Biochemist: This site, on a DUF3846 domain-containing protein from Mycolicibacter, mixes greasy helical side chains with charged ones. How does a binder cover the first without leaving the second buried and unpaired?

The target is: MTDTCISALVLYADSAAIPYPSQLNPDVERYHAIVGGYIESVRLTMPDGTQAAMYVNEEGKLDGLPVNPVATLLVRTLNLHIGKQDIVGTVVIVGVDGCEDADVPGAVVSVVQQLHVELRIAGYVRTLRERGER

The starting 71-residue minibinder is: SLDLKKIIDNSGFLMRLLKELSKEFSEKRFKEISKEIQRMVVEMKEEMGKDVESSEEYIDQIADEYYELFQ

This is the structural model for those sequences.
Amino acid sequence: MTDTCISALVLYADSAAIPYPSQLNPDVERYHAIVGGYIESVRLTMPDGTQAAMYVNEEGKLDGLPVNPVATLLVRTLNLHIGKQDIVGTVVIVGVDGCEDADVPGAVVSVVQQLHVELRIAGYVRTLRERGER
Amino acid sequence: SLDLKKIIDNSGFLMRLLKELSKEFSEKRFKEISKEIQRMVVEMKEEMGKDVESSEEYIDQIADEYYELFQ
């Protein structure tokens, strides 16, 4: 029995809290529990070649899970090949070391946190624009 | 001179957003909005444990300079 944990980034669709990495056991049963169902893997590649994996609920859209704004922006920012579809539900982001899950890269955590800040600011600005004040 | 790099993030998001806002709102309103955005950034960076002192040192001077810079 291994109790080895890795640093992972869990992003909730409905949380305004700043996302921070946490320790978790990198096994598929743990991922299923967090995601709330069977998982699909989305590969994340940073501009410098750093690799990460995002686990998402493979039936999330069919189940009507809410859009995950930070996860969606992350995928779109990294210009991945899954098109312009939204990422929905809770996701787990981990690092990749060969065929194994590894600690989430600090660069990925930094991008996610920056996107969170940007989303909060964009929300404020949208409220201003909806009021119509000049 | 004012060090705008300490306020503008690496992605250029804030710089582009402030440029848009300077054209959409009056000078008075833009200064108020810019100050609130800067307050939000400082608050979130403090929560993340990041260095916010350099950002605070420039906030009071920046709304005027951002407005002029982006006209």
């Amino acid at each position: 029995m291994t109790d080895t944990c890795i640093s992972a980034l869990v992003l909730y669709a409905d949380s305004a809290a700043i996302p921070y990495p946490s320790q978790l056991n990198p096994d598929v049963e743990r991922y299923h529990a967090i995601v709330g169902g069977y998982i699909e893997s989305v590969r994340l590649t940073m501009p410098d070649g750093t690799q990460a994996a995002m686990y998402v609920n493979e039936e999330g859209k069919l189940d009507g899970l809410p859009v995950n704004p930070v996860a969606t922006l992350l995928v779109r920012t990294l210009n991945l090949h899954i098109g312009k579809q939204d990422i929905v539900g809770t996701v787990v982001i981990v690092g990749v070391d060969g065929c194994e899950d590894a600690d989430v890269p600090g660069a990925v955590v930094s991008v996610v946190q920056q996107l969170h800040v940007e989303l909060r600011i964009a929300g404020y600005v949208r409220t201003l624009r909806e009021r119509g004040e000049r | 001179s004012l060090d705008l790099k300490k306020i503008i993030d690496n992605s250029g998001f804030l710089m582009r957003l402030l440029k848009e806002l300077s054209k959409e709102f009056s000078e008075k309103r833009f200064k108020e909005i810019s100050k609130e955005i800067q307050r939000m950034v400082v608050e979130m960076k403090e929560e993340m444990g990041k260095d916010v002192e350099s950002s605070e040192e420039y906030i009071d001077q920046i709304a005027d300079e951002y407005y002029e810079l982006f006209q």

Structural biologist: It begins by laying helices 2 and 3 against the target's V117, I121, Y124, V125 and L128, with salt bridges at the edge. Every structure and outcome here is computed, with no lab measurement behind it.

Biochemist: What do L14I in helix 2 and Q61E in helix 4 do?

Structural biologist: They are predicted to boost binding, and this becomes the current lead. L14 only grazes the target's I121, whereas I14 rests against its E118, though binder F13 loses I121. Neither residue at 61 makes a lasting contact, and the credit can't be divided.

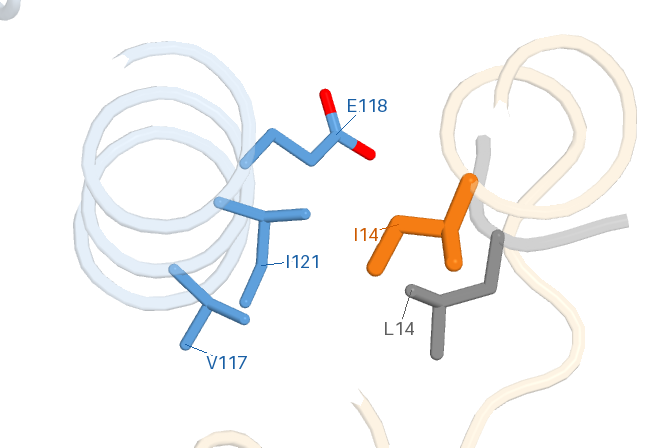
L14I beside target V117, E118 and I121, with the old side chain gray, the new orange and target residues blue. These views use one predicted model apiece and draw its polar contacts as dashes; a bond that most other predictions lack is treated as absent in the text.

Biochemist: Round two brings S11Q, in a loop, and E24I, in helix 2.

Structural biologist: That underperforms badly in silico. S11's hydrogen bond to target E118 goes, as do the salt bridges from E24 and E20 to target R129. New hydrogen bonds, including I24's backbone bond to target R134, apparently can't compensate.

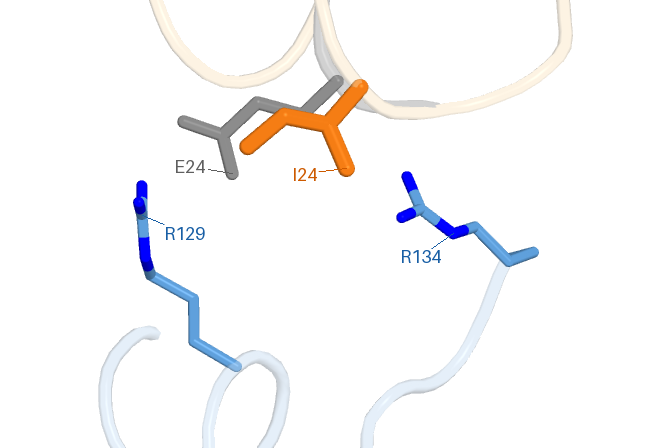
E24I with target R129 and R134.

Biochemist: And L17H with E24R, both in helix 2?

Structural biologist: Predicted binding diminishes sharply, and no reliable arrangement emerges. Histidine is more polar than the leucine covering target V125, and arginine would probably repel target R129.

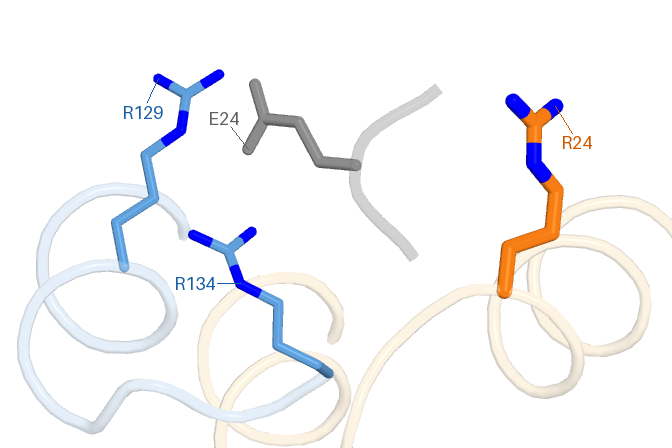
E24R, overlaid on the earlier pose, near target R129 and R134.

Biochemist: What about E24L with M44F, in helix 3?

Structural biologist: It underperforms heavily in silico, leaving the binder's placement uncertain. Leucine can't form the salt bridge, and a rigid ring may fit poorly where flexible M44 nestles among target I18, V117 and R120.

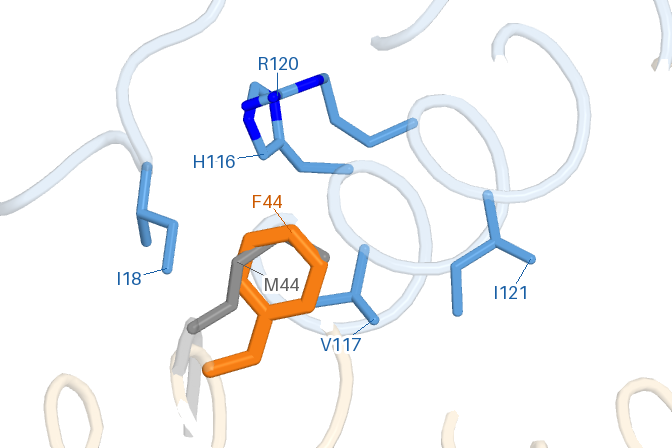
M44F among target I18, H116, V117, R120 and I121.

Biochemist: Suppose E24D comes with F25M, in the following loop.

Structural biologist: The pair is predicted to diminish binding greatly, with no trustworthy pose. Aspartate keeps the charge but may not reach target R129, while methionine lacks the flat face F25 offers target E133 and R134.

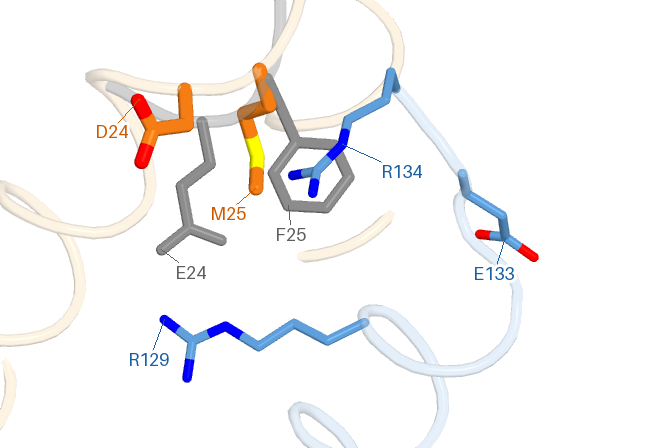
E24D and F25M, overlaid on the earlier pose, near target R129, E133 and R134.

Biochemist: How does F25E fare alongside K45Y, in helix 3?

Structural biologist: It underperforms severely in silico and finds no dependable fit. An acid replaces the ring beside target E133, possibly repelling it, and the lysine that hydrogen-bonds to target Q114 is gone.

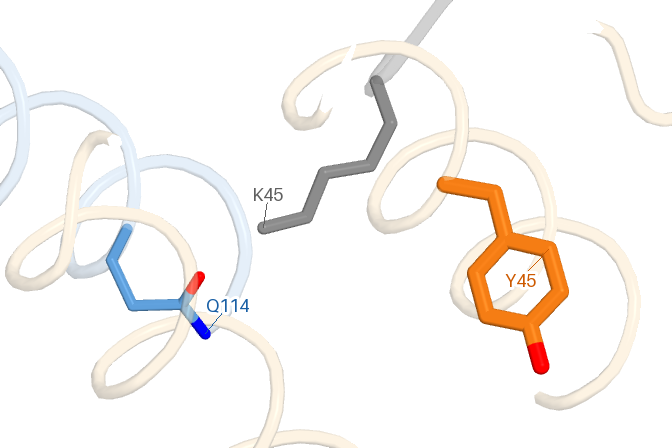
K45Y, overlaid on the earlier pose, near target Q114.

Biochemist: Round seven combines I14A and E24R.

Structural biologist: Predicted binding diminishes steeply, and the pose is unresolved. Alanine offers target E118 less surface than isoleucine, and charge reversal opposite target R129 is again a suspect.

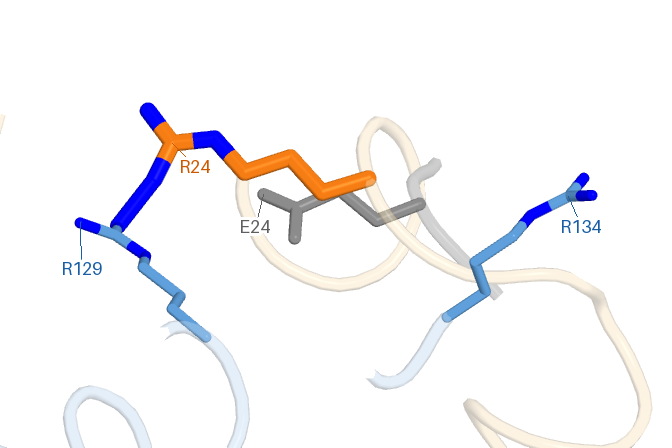
E24R with target R129 and R134.

Biochemist: What follows from L21Q, in helix 2, with M44Q?

Structural biologist: A large underperformance in silico. The binder docks differently: position 21 leaves target V125 and brushes A107, while 44 leaves its niche and skims target P69 and L119. Polar amides probably make poor covers for the original greasy patches.

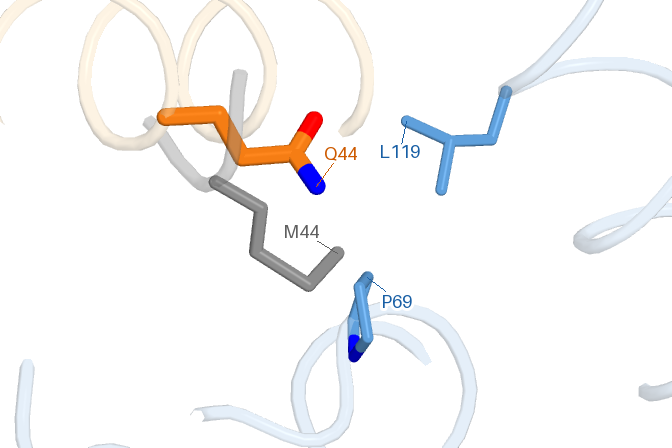
M44Q near target P69 and L119, with the old binder overlaid on the new pose.

Biochemist: And V41L with M44R, both in helix 3?

Structural biologist: They are predicted to diminish binding greatly. The binder shifts, and L41 still meets target I121, but R44 keeps only V117 of methionine's partners. Its charge may be unwelcome near target R120.

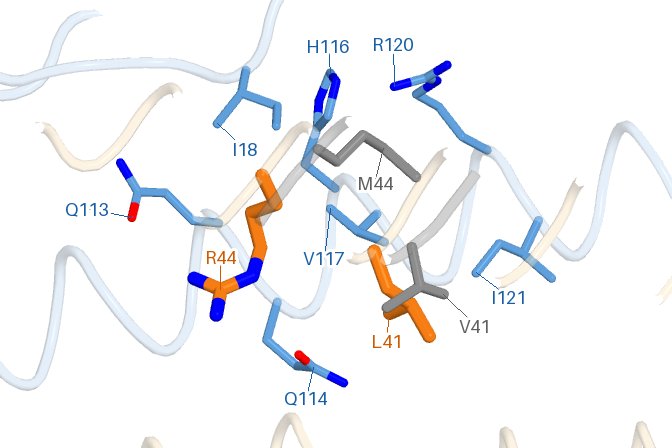
M44R and V41L with target I18, Q113, Q114, H116, V117, R120 and I121.

Biochemist: Next, F13N in helix 2 and E47W in helix 3?

Structural biologist: This underperforms by a wide margin in silico, without a credible pose. Asparagine can hardly match F13's coverage of target E118 and A122, and tryptophan may crowd the spot where E47 meets target I18 and makes a backbone hydrogen bond with target Y20.

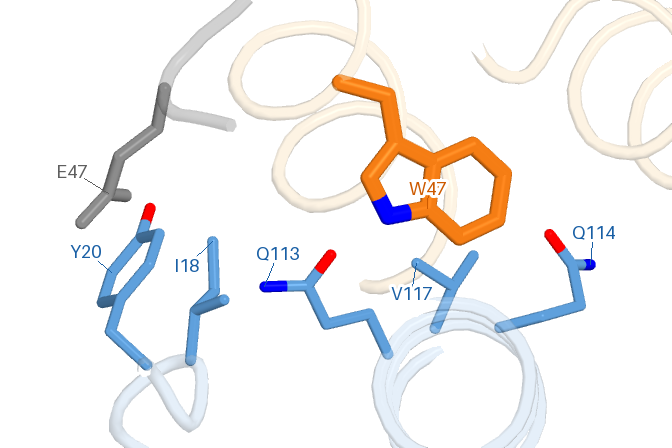
E47W, overlaid on the earlier pose, near target I18, Y20, Q113, Q114 and V117.

Biochemist: How about E36L in helix 3, with K50F in the loop beyond?

Structural biologist: Those are predicted to diminish binding, plainly though not drastically. Leucine lies against target Y124 as glutamate does, and neither residue at 50 holds a contact. The loss of S11's hydrogen bond to target E118 may contribute.

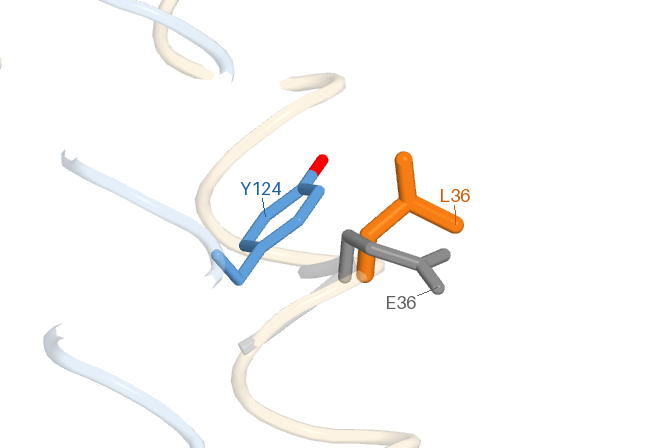
E36L beside target Y124.

Biochemist: What happens with I14M and E20K in helix 2?

Structural biologist: The design underperforms severely in silico. The binder shifts, M14 trades target E118 for I121, and hydrogen bonds from binder D9 and S11 disappear. K20 loses the salt bridge to target R129, which presumably repels it.

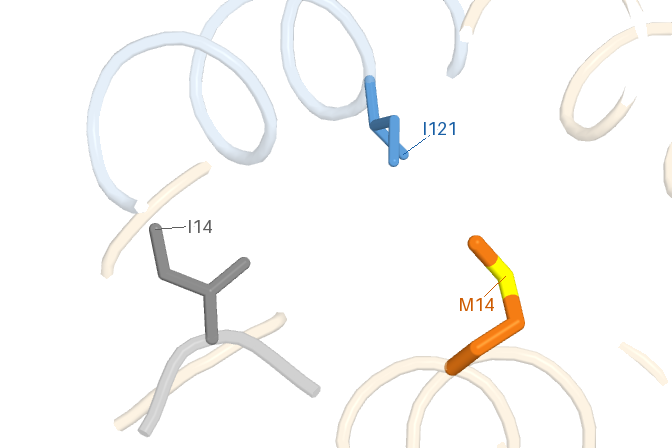
I14M near target I121, with the old binder overlaid on the new pose.

Biochemist: And I37V, in helix 3, with K50V?

Structural biologist: Predicted binding is essentially unchanged, so the current lead stays. The smaller V37 still covers target I121 and Y124, and V50, like lysine, finds no regular partner. Binder D9 loses its hydrogen bond to target Q114 at no evident cost.

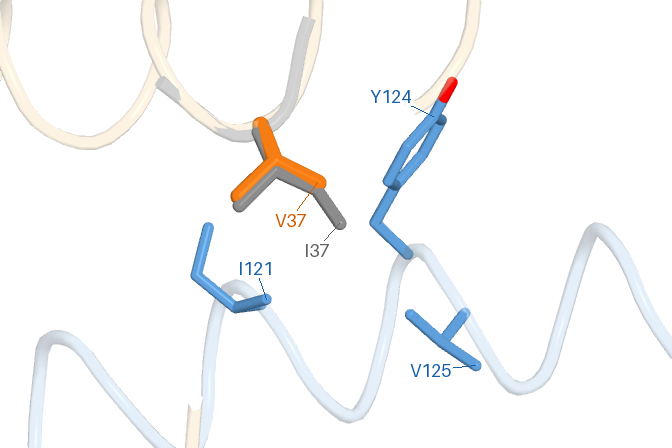
I37V with target I121, Y124 and V125.

Biochemist: Round fourteen pairs F25D with M48A, in helix 3.

Structural biologist: It underperforms badly in silico, in a different pose. Position 25 leaves target E133 and R134 and grazes Y20, while 48 moves from target I18, Y20 and Q113 to Y124, L128 and R131. Shrinking both side chains plausibly removes two anchors.

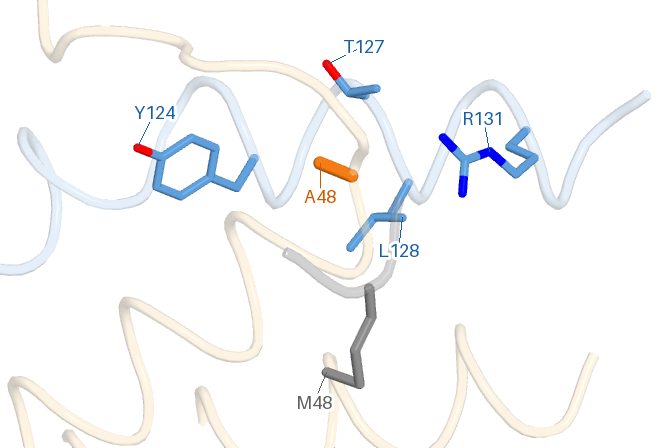
M48A near target Y124, T127, L128 and R131, with the old binder overlaid on the new pose.

Biochemist: What of F13N together with E24M?

Structural biologist: A large drop in binding is predicted. N13 scarcely reaches target E118, and binder L17 slips from target V125 to A122. M24 leans on target R129 but cannot pair with its charge.

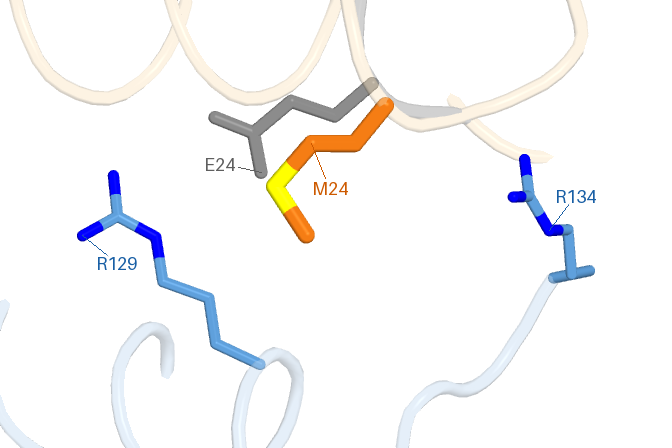
E24M with target R129 and R134.

Biochemist: And R29T with M44G, in helix 3?

Structural biologist: They underperform heavily in silico, giving no convincing complex. Threonine can't reproduce R29's salt bridge to target E133, and glycine leaves methionine's niche empty and may loosen the helix.

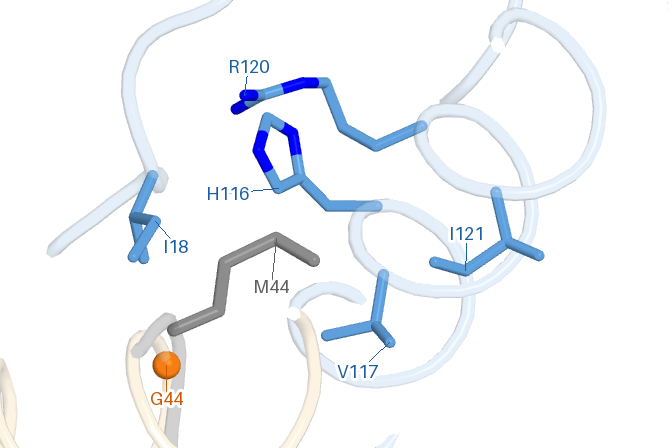
M44G, overlaid on the earlier pose, among target I18, H116, V117, R120 and I121.

Biochemist: What do I14L and K50Y do?

Structural biologist: They are predicted to boost binding, and this becomes the current lead. The restored L14 touches target I121 as well as E118, and Y50 hydrogen-bonds to target Q113, where lysine has no steady partner. Binder M44 gains target I121 as V41 loses it. Tyrosine's hydroxyl may supply what phenylalanine and valine lack, but neither mutation is isolated.

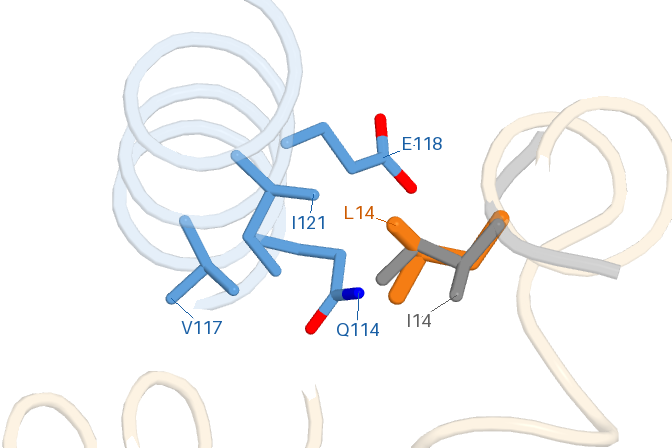
I14L with target Q114, V117, E118 and I121.

Biochemist: Which design is best overall?

Structural biologist: That one. With K50Y and Q61E as its only net mutations, it far outperforms the start in silico, and its interface is confidently predicted.

Its sequence is: SLDLKKIIDNSGFLMRLLKELSKEFSEKRFKEISKEIQRMVVEMKEEMGYDVESSEEYIDEIADEYYELFQ

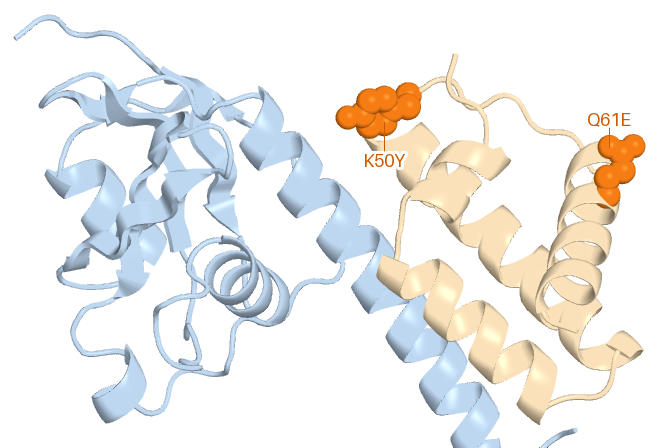
The final complex, target pale blue and binder pale orange, with side chains that differ from the start as orange spheres.

Biochemist: So what does this target want?

Structural biologist: Mutations come in pairs, so individual preferences are inferences. The predictions favor hydrophobic side chains at binder positions 13, 14, 17, 21, 33, 37, 40, 44 and 48, covering the target's helical face and I18. Valine seems tolerated at 37, but every design replacing M44 fares much worse.

Around that core, they favor glutamates at 20 and 24 for target R129, and F25 and R29 for target E133 and R134. Binder S11, K45 and Y50 supply hydrogen bonds to target E118, Q114 and Q113, respectively. They argue against polar residues in the core, removing the ring at 25, positive charge facing target R129, and replacing E24, even with aspartate.